Student: The target is a ferrous iron transporter FeoA-like domain-containing protein from the FCB group: MSFSGSALPVDTPVQLPTASTNASEQEFVELRLAEVPLRQTVELVRIDLPPEQAEPLLERGVLPGCRICPVRSSPSGDPIISIDGSLLAFRKETAACLCVRLITQLRDAG

The starting binder is a nanobody: ELQLVESGGGLVQAGGSLTVSCAASGDTSNIAGMGWSRQAPGKERELVAEIDTDDAVEYADTVKGRFTISRDNAKNTLYLQMNSLKPEDTAMYYCAAWIDLDLLFELHWGQGTQVTVSG

Tutor: Every structure and outcome here is a computed prediction, not a measurement.

Student: Binder Leu101, in CDR3, rests against target Arg60. Does the Leu101Arg variant hold the target more tightly?

Tutor: Seemingly not; its predicted grip loosens. No reliable pose emerges, perhaps because the new positive charge repels Arg60. The starting design remains the parent, the best so far.

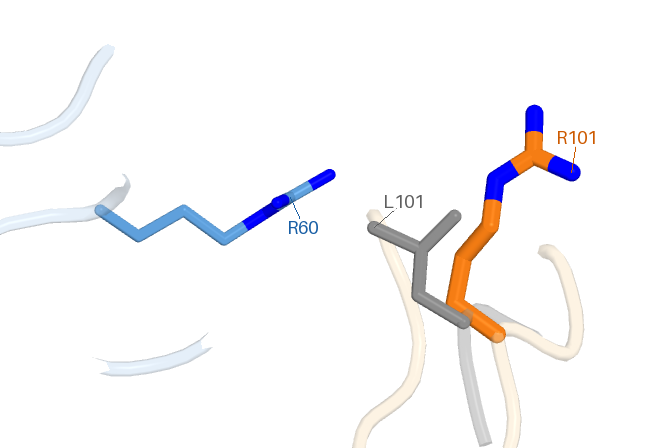
Leu101Arg beside target Arg60, with the old side chain gray, the new one orange and target residues blue. Dashes in these pictures mark polar contacts in a single prediction; a bond that most other predictions lack is treated as absent in the text.

Student: Phe105, in CDR3, contacts target Asp78, Ala89 and Arg91, with a backbone hydrogen bond to Ala89. Is Phe105Trp deleterious to binding?

Tutor: Yes, it is predicted to be deleterious. The binder's placement becomes uncertain; the larger ring may not fit where the two backbones meet.

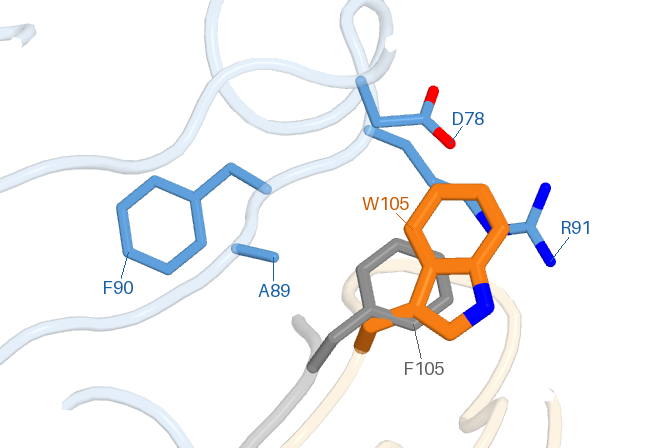
Phe105Trp with target Asp78, Ala89, Phe90 and Arg91.

Student: Glu58, in CDR2, only grazes target Pro75. If we swap in Glu58Ile, does the binder hold on any differently?

Tutor: Yes, it is expected to hold on far better. Ile58 settles against Pro75, as does binder Asp52. A nonpolar side chain probably suits the proline ring better than a carboxylate. This becomes the parent.

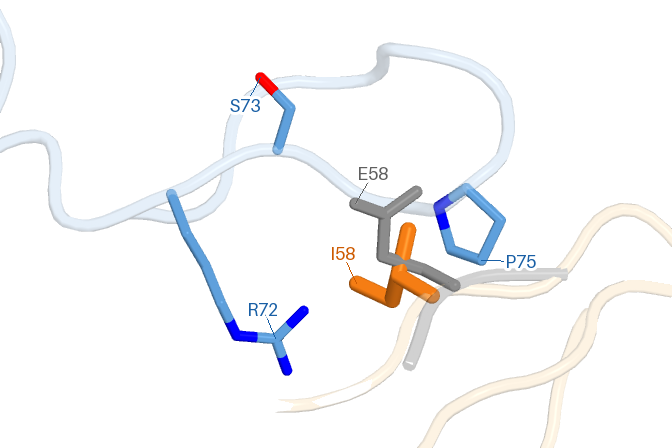
Glu58Ile with target Arg72, Ser73 and Pro75.

Student: In CDR3, Trp98 covers target Ile80, Leu87, Leu88 and Ala89; Phe105 lies along target Ala89 to Arg91; and Leu107 meets target Leu87. How do Trp98Leu, Phe105Leu and Leu107Val together look for binding?

Tutor: Poor; modelled binding deteriorates sharply, with no dependable pose. Shrinking all three probably leaves the target's hydrophobic strands poorly covered, though no single mutation can be blamed.

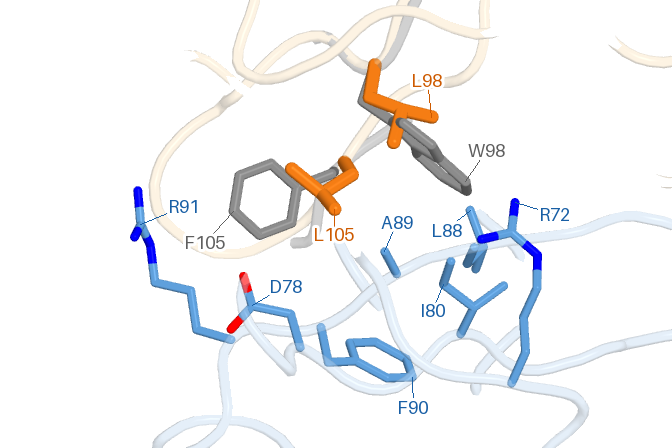
Phe105Leu and Trp98Leu laid onto the parent's pose, with target Ile80, Leu88, Ala89 and Arg91.

Student: Asp100, in CDR3, forms a salt bridge with target Arg91. Tell me whether Asp100Leu affects binding.

Tutor: It seems to: predicted binding weakens greatly. Leucine hardly reaches Arg91, and the lost charge pair is the likely cost. Binder Leu103 also shifts its packing from target Leu57 to Thr94.

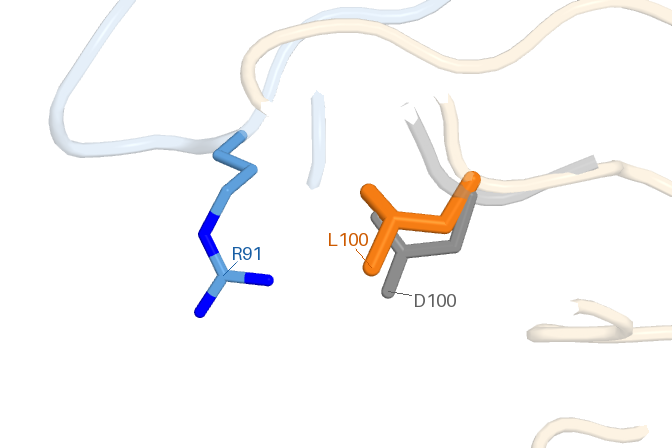
Asp100Leu with target Arg91.

Student: Binder Leu107 leans on target Leu87. Assess whether Leu107Met damages binding.

Tutor: It does; computed binding suffers badly. Methionine still touches Leu87, so the contacts don't explain the drop.

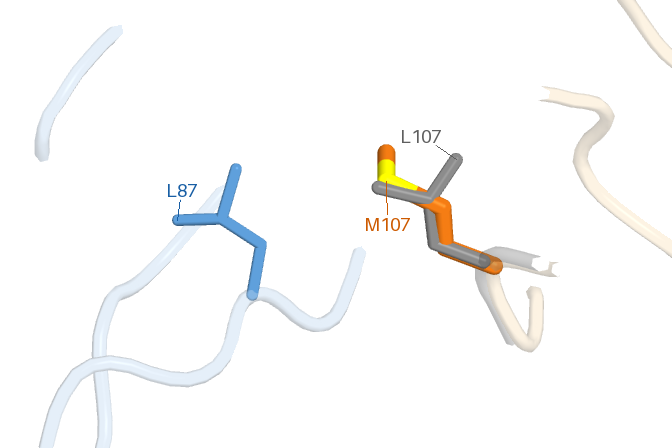
Leu107Met with target Leu87.

Student: Leu104, in CDR3, sits against target Leu57 and Phe90. Does the Leu104Asn variant hold on more tightly?

Tutor: Seemingly not; its predicted grip loosens greatly, and its position is unresolved. A polar amide is probably a poor match for these two hydrophobic residues, one on a helix and one on a strand.

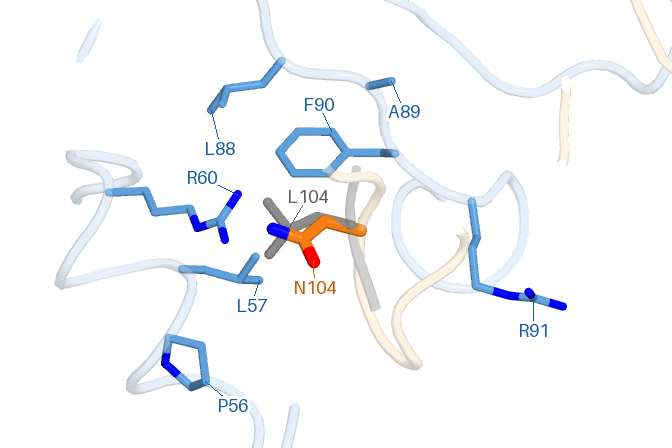
Leu104Asn with target Pro56, Leu57, Arg60 and Phe90.

Student: Val57, in CDR2, brushes target Pro75, while binder Trp98 and Leu107 cover the patch around target Leu87. Is combining Val57Trp, Trp98Tyr and Leu107Tyr deleterious?

Tutor: Yes, strongly so in the prediction. Trp57 still just brushes Pro75, and Tyr98 leaves the patch, only skimming target Ser74 and Pro75. Tyr107 hydrogen-bonds to target Arg72 and contacts Ile80 and Leu87, but binder Asp52 lets go of target Pro75 and Ser76. The losses plausibly outweigh the gains.

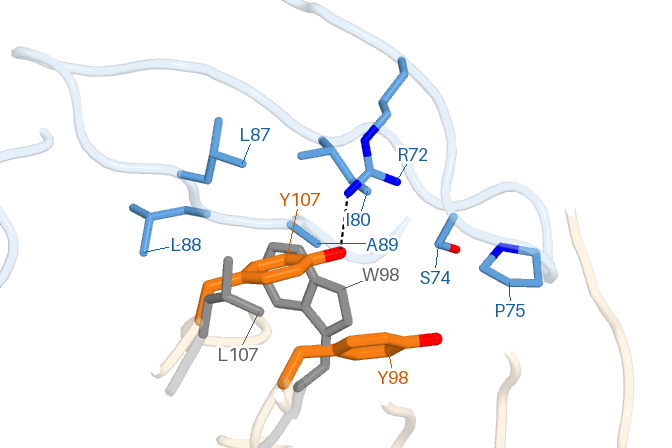
Trp98Tyr and Leu107Tyr with target Arg72, Ser74, Pro75, Ile80 and Leu87.

Student: Binder Trp98 spans target Ile80, Leu87, Leu88 and Ala89. With Trp98Phe alone, does the binder hold on any differently?

Tutor: Yes, it is predicted to lose much of its hold. Phenylalanine keeps Ile80 and Ala89 but misses both leucines, and binder Ala56 loses target Pro75. A single ring seems too small for this patch.

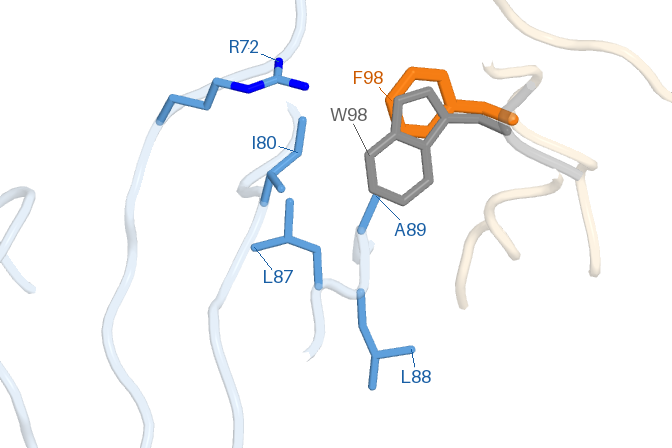
Trp98Phe with target Ile80, Leu87, Leu88 and Ala89.

Student: Asp52, in CDR2, touches target Pro75 and hydrogen-bonds to Ser76. How does Asp52His look for binding?

Tutor: Poor; computed binding deteriorates steeply. Histidine keeps Pro75 but loses the hydrogen bond, while binder Ala56 and Phe105 lose target Pro75 and Phe90, respectively. The compact carboxylate probably fits this target loop better.

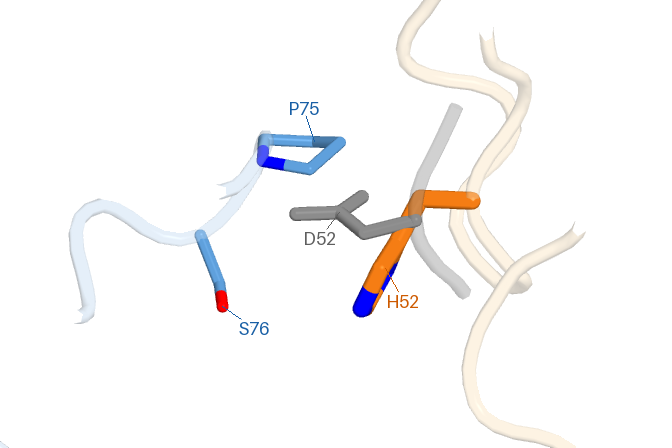
Asp52His with target Pro75 and Ser76.

Student: Glu50, in CDR2, forms a salt bridge with target Arg72 and, like binder Ile58, contacts target Pro75. Binder Trp98 covers the hydrophobic strands. Tell me whether Glu50Ser, Ile58Glu and Trp98Tyr together affect binding.

Tutor: They seem to: predicted binding weakens severely, leaving no trustworthy pose. Giving up a charge pair, the earlier isoleucine and the large ring could all contribute.

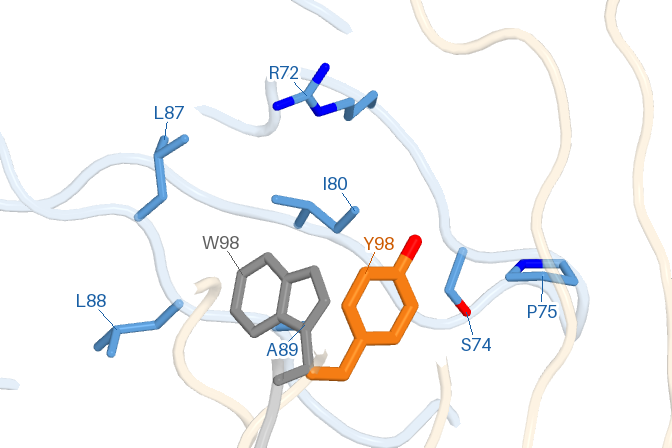
Trp98Tyr with target Arg72, Ile80, Leu87, Leu88 and Ala89.

Student: Binder Phe105 lies against target Ala89, Phe90 and Arg91. Assess whether Phe105Met damages binding.

Tutor: It does; modelled binding suffers. Methionine keeps the packing and backbone bond with Ala89 and reaches target Asp78, but loses Phe90 and Arg91. Given the tryptophan result, phenylalanine's size and shape seem to suit this spot.

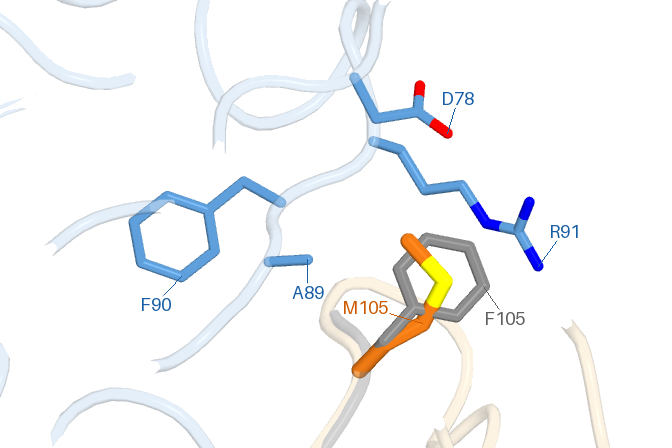
Phe105Met with target Asp78, Ala89, Phe90 and Arg91.

Student: Thr53, in CDR2, has no lasting contact with the target. Does the Thr53Asn variant hold on more tightly?

Tutor: Seemingly not; its predicted grip stays similar, presumably because asparagine doesn't engage the target either. The parent still carries only Glu58Ile.

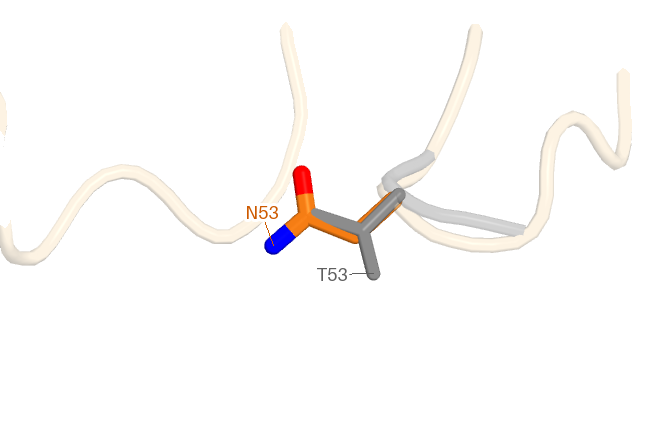
Thr53Asn, with no target residue close enough to draw.

Student: Back to binder Leu104, against target Leu57 and Phe90. Is Leu104Ala deleterious?

Tutor: Yes, it is predicted to be highly deleterious, with no clear placement on the target. Alanine is nonpolar but short, suggesting that this site needs bulk as well.

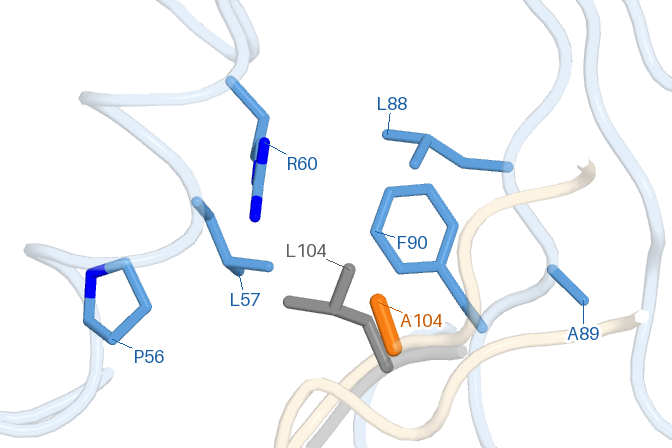
Leu104Ala with target Pro56, Leu57, Arg60 and Phe90.

Student: Binder Val57 grazes target Pro75, Leu104 meets target Leu57 and Phe90, and CDR3's Glu106 forms a salt bridge with target Arg60. If we swap in Val57Ile, Leu104Phe and Glu106Val, does the hold change?

Tutor: Yes, the binder is expected to hold on better. Phe104 keeps both partners and adds target Pro56, Arg60 and Leu88. Val106 trades the salt bridge for packing against Arg60 and Leu88. Ile57 still only grazes Pro75, and binder Leu103 loses target Leu57. Fuller packing between helix and strand may explain the gain, though no mutation is isolated. All three enter the parent.

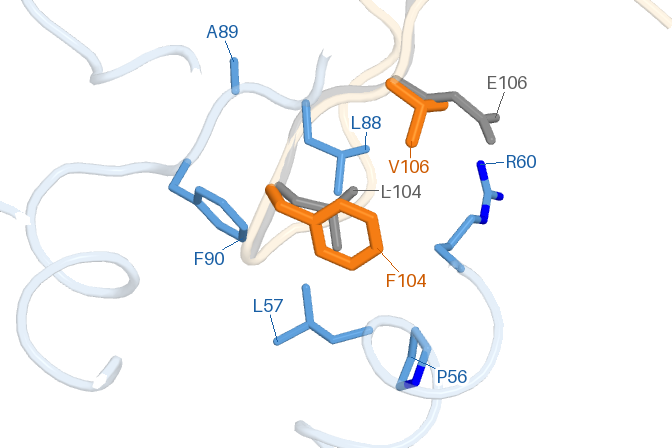
Leu104Phe and Glu106Val with target Pro56, Leu57, Arg60, Leu88 and Phe90.

Student: Binder Glu50 pairs with target Arg72, Asp52 bonds to target Ser76, and Phe104 fills that site between helix and strand. How do Glu50Asn, Asp52Leu and Phe104Ile look for binding?

Tutor: Poor; predicted binding deteriorates heavily, and no convincing pose remains. Removing two polar anchors and an aromatic ring probably costs too much, but their shares can't be separated.

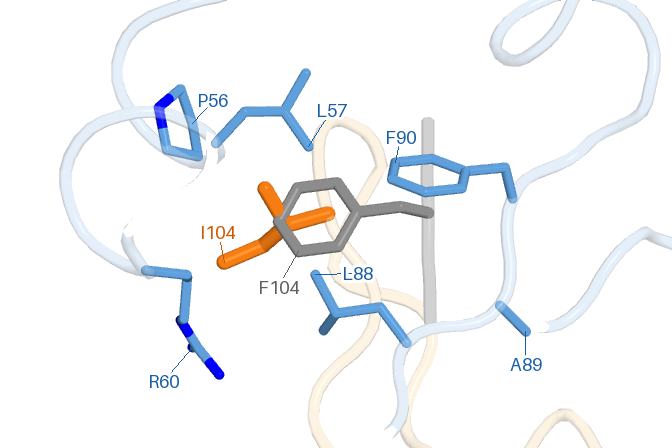
Phe104Ile laid onto the parent's pose, with target Pro56, Leu57, Arg60, Leu88 and Phe90.

Student: Gly33, in CDR1, makes no consistent target contact. Tell me whether Gly33Trp affects binding.

Tutor: It seems to: computed binding improves. Trp33 reaches target Ser74, Pro75, Ile80 and Ala89, probably filling space that glycine leaves empty. Binder Ile58 gains target Ser74, and binder Phe105 gains target Asp78. Binder Leu103 exchanges target Gln53 for Leu57, while Val106 loses target Leu88. This mutation is kept.

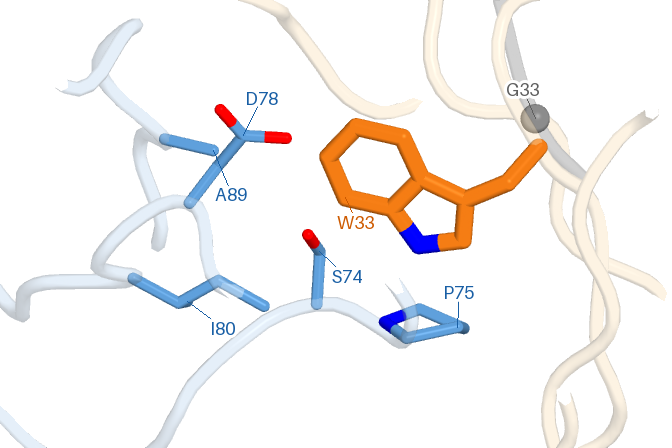
Gly33Trp with target Ser74, Pro75, Asp78, Ile80 and Ala89.

Student: Which design is best overall?

Tutor: The one carrying Gly33Trp, Val57Ile, Glu58Ile, Leu104Phe and Glu106Val. It has a confidently modelled interface and is predicted to bind far better than the start: ELQLVESGGGLVQAGGSLTVSCAASGDTSNIAWMGWSRQAPGKERELVAEIDTDDAIIYADTVKGRFTISRDNAKNTLYLQMNSLKPEDTAMYYCAAWIDLDLFFVLHWGQGTQVTVSG

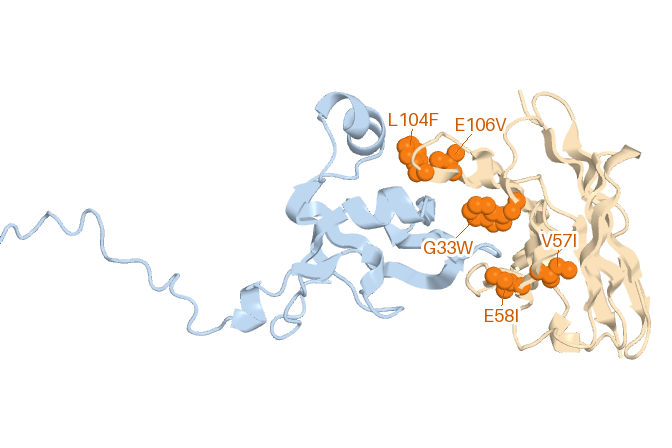
The final complex, target pale blue and binder pale orange, with side chains that differ from the start as orange spheres.

Student: What does this target want from a binder?

Tutor: The predictions favor broad hydrophobic packing with a few polar anchors. In CDR3, that means tryptophan at 98 across the target's strands, phenylalanine at 105 along target Ala89 to Arg91, and leucine at 107 on target Leu87. Position 104 suits a bulky hydrophobe, with phenylalanine in the best combination. Around target Pro75, the favored binder residues are tryptophan at 33 and isoleucine at 58.

The anchors are acidic: binder Asp100 for target Arg91, Asp52 for target Ser76, and probably Glu50 for target Arg72, although Glu50 is never changed alone. The salt bridge from binder position 106 appears dispensable, at least alongside the accompanying mutations.

The predictions disfavor a smaller side chain at 98, a small or polar one at 104, tryptophan or methionine at 105, methionine at 107, and arginine at 101 facing target Arg60.